Engineer: A loop histidine sits amid the binding site on our target, a VanW family protein from Blautia.

The target sequence: MLYRDVLGSYTTYGGGSSGRIANIQLACESRNDVILNPGDTFSYNDTVGERTIERGFQSAPVIANGQLVPGIGWGICQVSSTLYAACLNAGLEIVERYPHSKPVAYIPSGMDATVSWGILDYKFKNNTEYPVKIQDSYANGAIFVQILGTREG

The starting minibinder, 91 residues long: NKEELIKLIEELKKYIQEFYDEGSLEAYEEAQKIGKKIAKEYEKNKDKDAEEEKELFKKILRYLASQMDGVDNGEEEIMEILDKLLELVKQ

Here is the predicted structure of the unmutated complex.
Amino acid sequence: MLYRDVLGSYTTYGGGSSGRIANIQLACESRNDVILNPGDTFSYNDTVGERTIERGFQSAPVIANGQLVPGIGWGICQVSSTLYAACLNAGLEIVERYPHSKPVAYIPSGMDATVSWGILDYKFKNNTEYPVKIQDSYANGAIFVQILGTREG
Amino acid sequence: NKEELIKLIEELKKYIQEFYDEGSLEAYEEAQKIGKKIAKEYEKNKDKDAEEEKELFKKILRYLASQMDGVDNGEEEIMEILDKLLELVKQ
Repeated sequence: MLYRDVLGSYTTYGGGSSGRIANIQLACESRNDVILNPGDTFSYNDTVGERTIERGFQSAPVIANGQLVPGIGWGICQVSSTLYAACLNAGLEIVERYPHSKPVAYIPSGMDATVSWGILDYKFKNNTEYPVKIQDSYANGAIFVQILGTREG
Repeated sequence: NKEELIKLIEELKKYIQEFYDEGSLEAYEEAQKIGKKIAKEYEKNKDKDAEEEKELFKKILRYLASQMDGVDNGEEEIMEILDKLLELVKQ
């Protein structure tokens, strides 16, 4: 039976403002139930798409130089980071990953993955012999990601 | 081309400064567009002597992306990296 095994999972905490939560939910919805056959490469940017108001991503305040300024797509890097950590736990092949400039509060250093449309991406490859499926959700202040697949034996 | 890279990096610096000075999302978006152009220039450039430049450029991109994830990078830090990148390109 395909997808019977959890190859890896990870949970991060932190929802924030309503705009940040909306962005998290949109990014999770874009990636939920994505299937990768053996040898397929996942791209976070290709799957989630450009982060624009037109596509439903919301502006939320971020801090720059100690002041609040508008930002678009705040929260999506928590989703990509949670996915990266789940992929590490699943033993999947990392193709492209960039750390944040400084530690972020929601995940240990080294387990984060920052993304930027068209420039910085998170990519991994299904290097197993069976299809894998990504499942992610946001609920009760937590992002939960799991990679489903098939273990031999 | 070196001269084109210098022009693009100077434009990048201008929009990043405007973002920090005015809190302008439009300036941040223009910086992203310039960043894509610079990335394409480095993709074409197979010169091994540009590896330090490419690493500084990627660091600038990480700082910009992290800013939109709640990391408060000091304006001074990113400007120092931009200035160092410009210095290397002009050599």

Analyst: That is the target's His100, which meets the binder's third helix. Every structure and outcome here is computed, with nothing measured. Each variant is compared with the parent, the best design so far.

Engineer: Binder Gln32, in helix 2, hydrogen-bonds to target Ser116. Binder Gln67, in helix 3, bonds to the target's Ile63 backbone and touches its Ala64. Does Q32F+Q67I weaken the interaction?

Analyst: Yes, the predicted interaction weakens. Phe32 rests against target Ser116 and Ile119, while binder Ile67 only grazes the surface. Nonpolar contact probably fails to repay the lost hydrogen bonds.

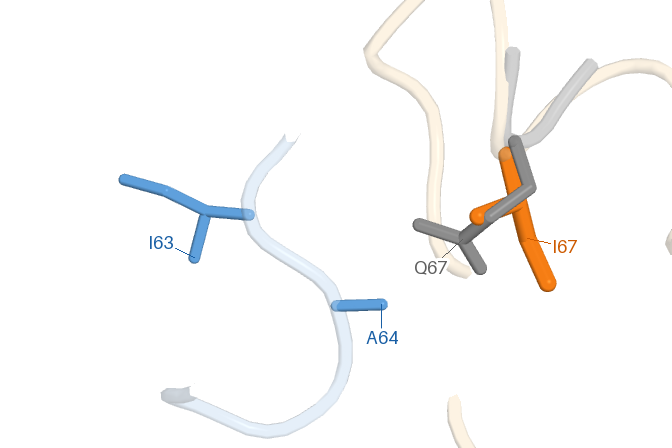
Q67I beside target Ile63 and Ala64, with the old side chain gray, the new one orange and target residues blue. These views use one predicted model apiece and draw its polar contacts as dashes; some don't hold up in repeat predictions, and the text doesn't count them.

Engineer: In the binder's loop, Val71 touches target Lys102. Its neighbour Asp72 lies along target Ile63 to Asn65, bonding to the Asn65 and Gly66 backbone. Would V71F+D72M strengthen the grip?

Analyst: No, the predicted grip is far weaker, and the binder has no reliable placement. Losing aspartate's backbone bonds may contribute, as may the added bulk.

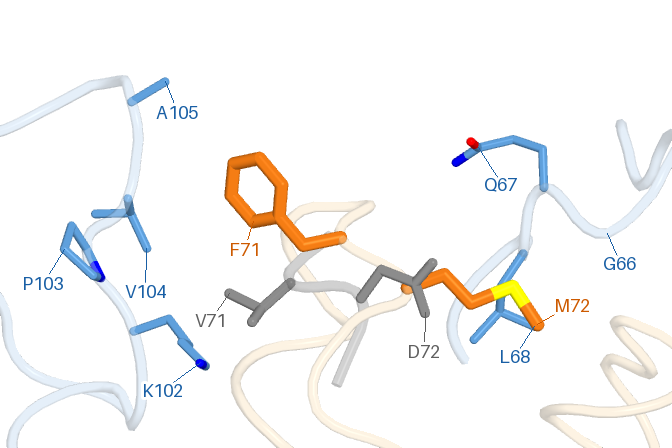
V71F+D72M near target Gly66, Lys102 and Pro103.

Engineer: Binder Lys36, in helix 2, lies across target Trp117, Gly118 and Ile119. Binder Ala65, in helix 3, touches target Thr114. What happens to affinity with K36S+A65E?

Analyst: Predicted affinity falls. Glutamate gains a hydrogen bond to target Ser116, but serine hardly reaches the tryptophan's loop. Lost coverage or a partly buried charge could be responsible.

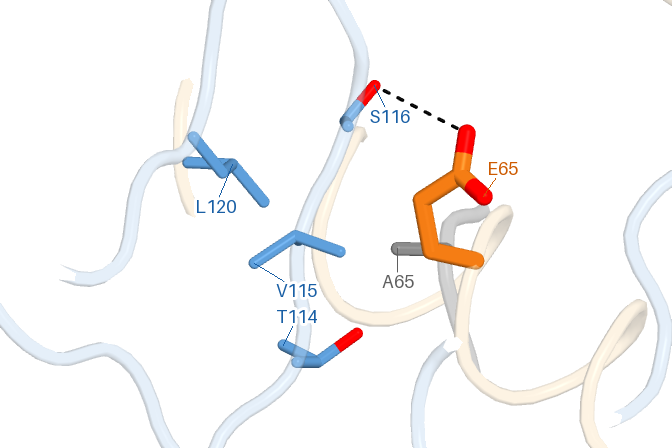
A65E among target Thr114, Val115, Ser116 and Leu120.

Engineer: D72E+E77N lengthens the binder's backbone-binding aspartate and replaces its helix 4 glutamate, which forms a salt bridge with target Lys102. Estimate whether that improves, impairs or maintains binding.

Analyst: It likely impairs binding severely, and no dependable pose emerges. Keeping the charge at binder position 72 may not suffice, though the missing salt bridge is another suspect.

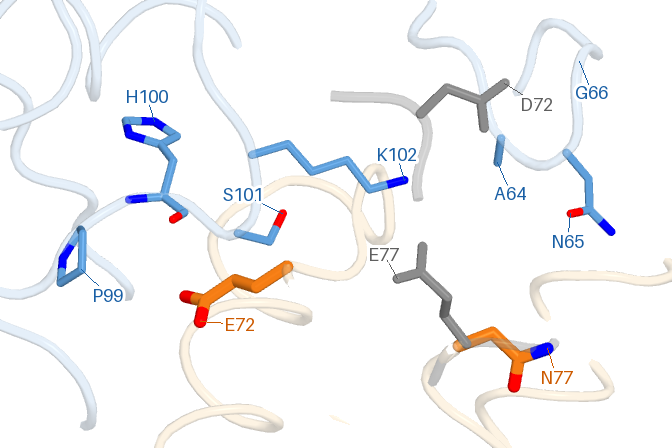
D72E+E77N overlaid on the parent's pose, near target Asn65, Gly66 and Lys102.

Engineer: Briefly, D72F+E77D, at those same backbone and salt-bridge contacts, and binding?

Analyst: Predicted binding is greatly impaired, with the pose again uncertain. Binder position 77 stays acidic this time, so suspicion grows around losing Asp72, although that mutation is not isolated.

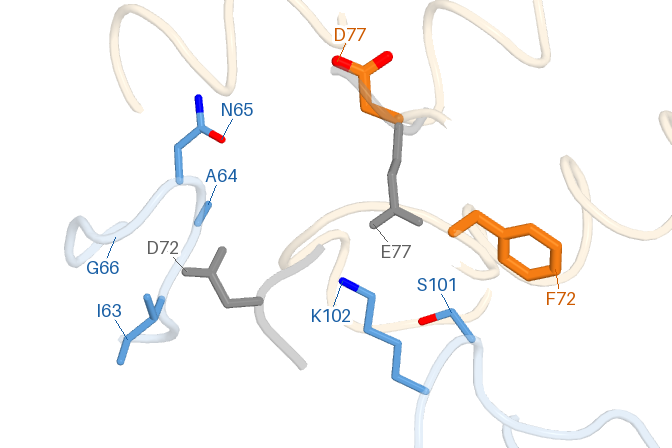
D72F+E77D overlaid on the parent's pose, near target Ile63, Asn65 and Lys102.

Engineer: Binder Leu25, in helix 2, meets target Ile72, and binder Val71 meets target Lys102. Determine whether L25K+V71A retains, exceeds or falls short of the parent's binding.

Analyst: It falls far short in the prediction, leaving no trustworthy contacts to read. Both mutations remove branched hydrophobic side chains, which plausibly help seat the binder.

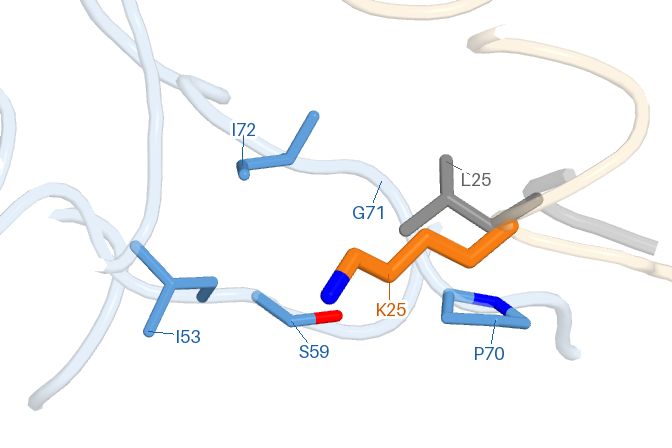
L25K near target Pro70, Gly71 and Ile72.

Engineer: Binder Leu61, in helix 3, sits against target Ile119 and Leu120. Does L61M weaken the interaction?

Analyst: No, the modelled interaction tightens, and L61M joins the parent. Methionine keeps both partners. The binder's Phe57 and Arg62 now reach target Ile119 and Leu120 respectively, and binder Lys58 bonds to the Ile119 backbone. A flexible, unbranched side chain may let the helix settle better.

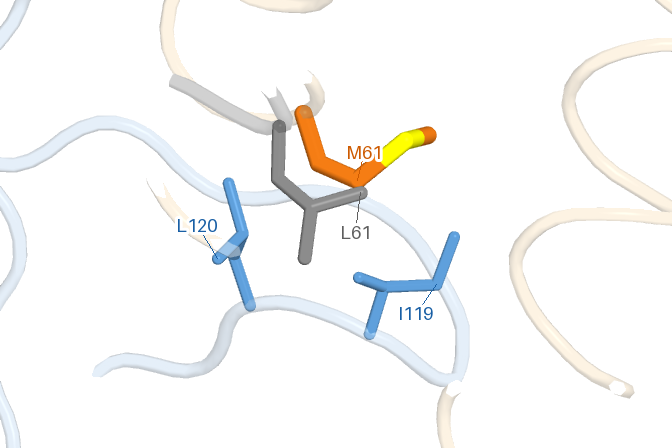
L61M beside target Ile119 and Leu120.

Engineer: Binder Phe19, in helix 1, covers target Ala64 and Val69, while the binder's loop Gly74 skims target Asn65. Would F19L+G74M strengthen the grip?

Analyst: No, the computed grip weakens. Leucine contacts target Val69 and Pro70, and methionine finds target Lys102, but binder Arg62 and Ser66 lose hydrogen bonds to target His100 and Ser101. The new packing may come at the expense of helix 3's fit.

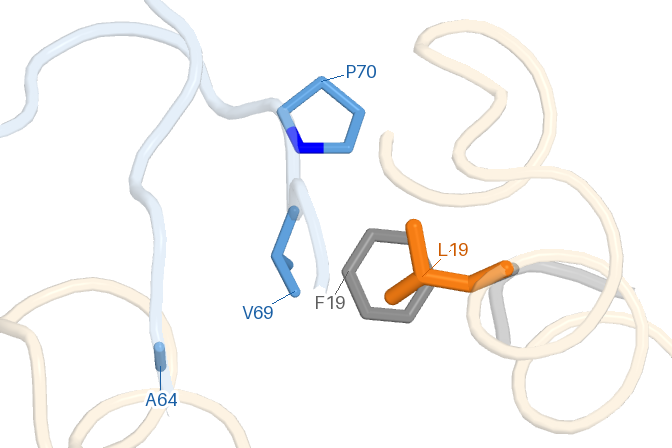
F19L near target Ala64, Val69 and Pro70.

Engineer: Binder Ala65 now only brushes target Thr114 to Ser116 and Leu120. Binder Gln67 still bonds to the target's Ile63 backbone. What happens to affinity with A65L+Q67I?

Analyst: Predicted affinity falls sharply. Leucine reaches target Cys77 and Thr114, while isoleucine touches target Ala64 without the hydrogen bond. Contacts from helices 1 and 2 rearrange, suggesting that extra bulk, the lost bond or both shift the binder.

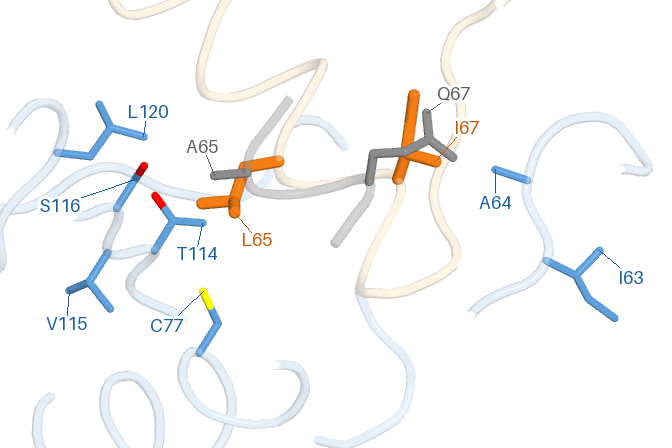
A65L+Q67I near target Ile63, Ala64, Cys77 and Thr114.

Engineer: Estimate whether A65V alone, at that lightly touching alanine, improves, impairs or maintains binding.

Analyst: It likely maintains binding, and the parent stays. Valine fits against target Thr114 and Leu120, but other contacts go, including binder Arg62's bond to the target's His100 backbone. Gains and losses appear to cancel.

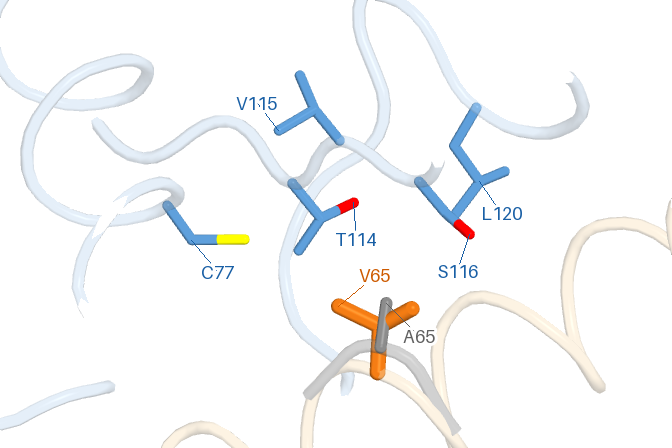
A65V among target Cys77, Thr114 and Leu120.

Engineer: Binder Asp69, in helix 3, touches target Cys77 and hydrogen-bonds to target His100 and Tyr106. Binder Glu77 now scarcely reaches target Lys102. Briefly, D69N+E77T and binding?

Analyst: Predicted binding is heavily impaired, with no credible pose. Since the glutamate makes so little contact, losing aspartate's charge is the likelier cause. Asparagine has a similar shape but is a weaker hydrogen-bond acceptor.

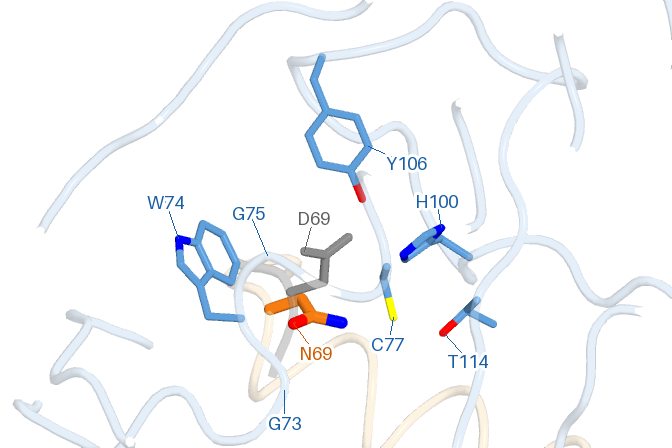
D69N near target Cys77, His100 and Tyr106.

Engineer: Binder Glu29, in helix 2, grazes target Ile72. Binder Met68, in helix 3, touches target Val62 and bonds through its own backbone to target Trp74. Does E29K+M68Q retain, exceed or fall short of the parent's binding?

Analyst: It exceeds it in the prediction, so both mutations carry forward. Glutamine bonds to the target's Val115 backbone, while lysine has no lasting partner. The backbones of binder Gly23 and Asp72 also gain bonds, to target Gln67 and Lys102. These polar contacts may explain the gain, but neither mutation can claim it alone.

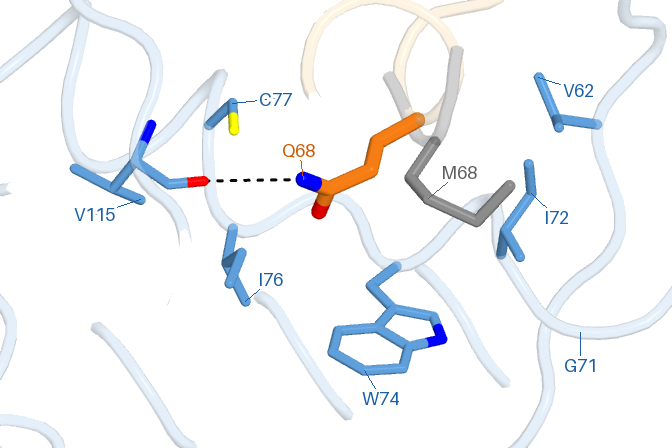
M68Q among target Val62, Ile72, Trp74 and Val115.

Engineer: Binder Gln68 holds that Val115 bond, and binder Asp69 pairs with target Arg20 while bonding to target His100 and Tyr106. Does Q68W+D69H weaken the interaction?

Analyst: Yes, the predicted interaction weakens drastically, and the binder cannot be placed with confidence. The rings probably crowd this polar site while removing the arginine's charge partner.

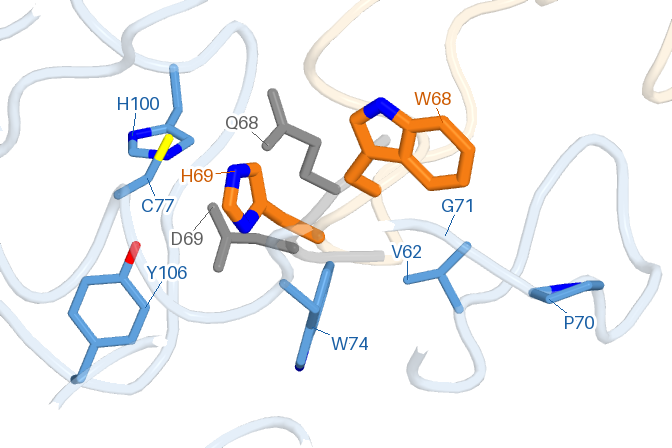
Q68W+D69H near target Val62, Trp74, His100 and Tyr106.

Engineer: Binder Lys36 still spans target Trp117 to Ile119, and binder Ala65 sits loosely by target Thr114 and Leu120. Would K36R+A65V strengthen the grip?

Analyst: Yes, predicted binding strengthens, and this becomes the parent. Arginine keeps lysine's partners, and valine nestles against target Thr114 and Leu120. Binder Gln67 gains a bond to target Asn65, while binder Gln68 trades its backbone partner for contact with target Ile72. Arginine's flat end may suit the tryptophan. A65V was neutral alone, but in an earlier parent, so the credit remains uncertain.

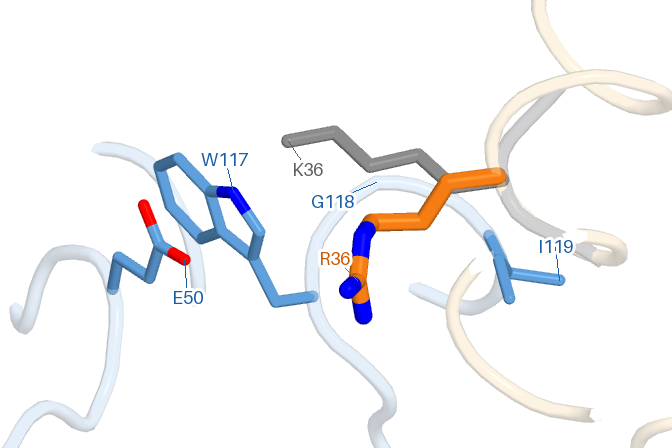
K36R near target Glu50, Trp117, Gly118 and Ile119.

Engineer: Binder Tyr63, in helix 3, leans on target Ser101. What happens to affinity with Y63K?

Analyst: Expected affinity falls. Lysine still touches the serine, but binder Val65 loses target Leu120, and binder Gln67 loses its bond to target Asn65. The ring may help hold the helix in position.

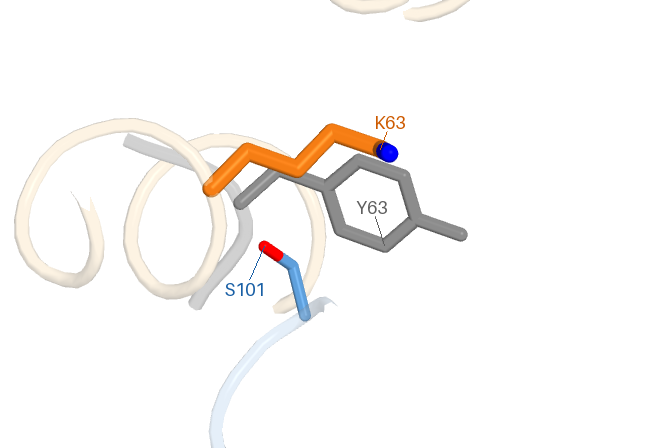
Y63K beside target Ser101.

Engineer: Estimate whether Y63H, at that same serine contact, improves, impairs or maintains binding.

Analyst: It likely maintains binding, and the parent keeps tyrosine. Histidine preserves the contacts, consistent with a preference for a flat ring here.

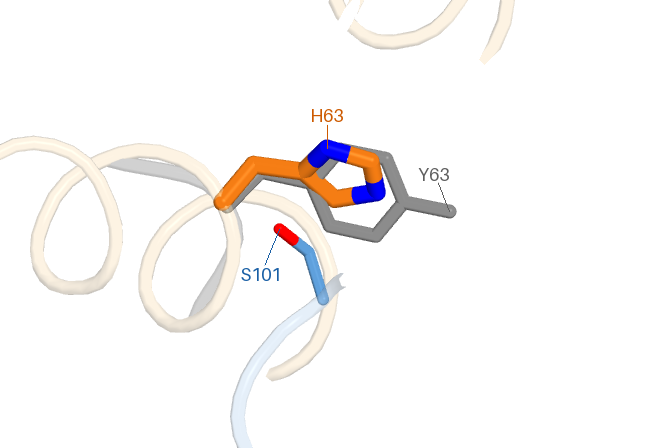
Y63H beside target Ser101.

Engineer: Binder Gln67 bonds to target Asn65, and binder Gly74 has no stable contact. Briefly, Q67I+G74D and binding?

Analyst: Predicted binding is impaired. Isoleucine trades the bond for contact with target Ala64, aspartate finds no steady partner, and binder Tyr28 and Gln68 lose target Ile72. The missing hydrogen bond is a plausible cause, though replacing glycine could also strain the loop.

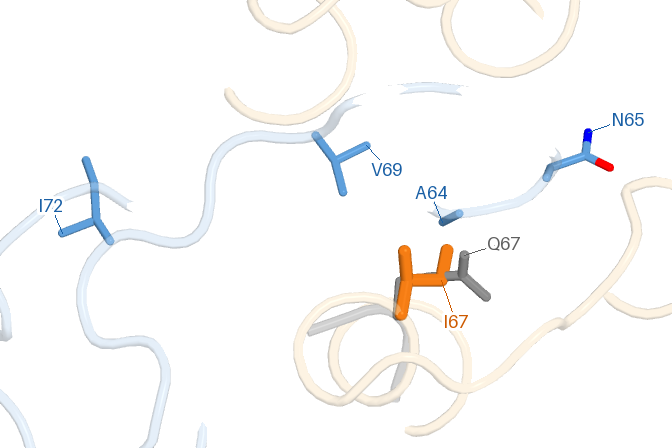
Q67I near target Ala64, Asn65, Val69 and Ile72.

Engineer: Which design comes out best?

Analyst: The one carrying E29K+K36R+L61M+A65V+M68Q. It is predicted to bind far better than the start, with a confidently modelled interface.

Its sequence: NKEELIKLIEELKKYIQEFYDEGSLEAYKEAQKIGRKIAKEYEKNKDKDAEEEKELFKKIMRYLVSQQDGVDNGEEEIMEILDKLLELVKQ

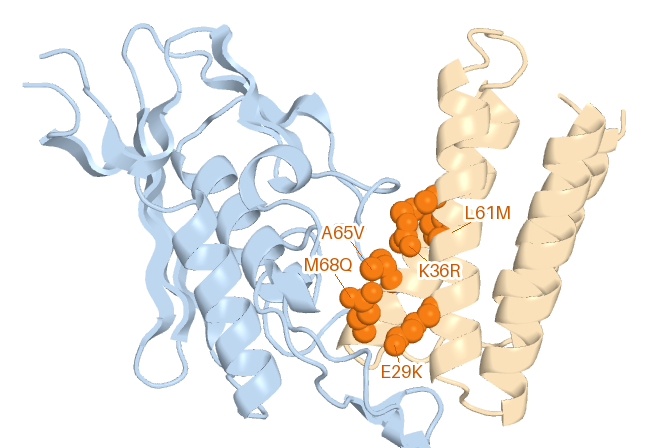
The final complex, with the target pale blue, the binder pale orange and side chains that differ from the start as orange spheres.

Engineer: What does this target want from a binder?

Analyst: The predictions favor a polar anchor on helix 3. Binder Asp69 engages target Arg20, His100 and Tyr106, supported by binder Arg62 and Ser66, which bond along target Pro99 to Ser101 and were never varied. Nearby, the binder fares best with a ring at 63, glutamine at 67, and Val71 and Asp72 in the loop. Glutamine at 68 is favored together with lysine at 29.

The target's stretch from Trp117 to Leu120 favors long, adaptable side chains, with methionine at binder position 61 and arginine at 36. Alanine or valine fits at 65. The binder's hydrophobic Phe19 and Leu25 cover the target's Val69 to Ile72.

The predictions disfavor replacing either of the binder's Asp69 and Asp72, making Gln32 or Gln67 hydrophobic, shortening position 36 to serine, or placing leucine or glutamate at 65 or lysine at 63. All but the last of those warnings come from paired mutations, so the blame on any single position is an inference.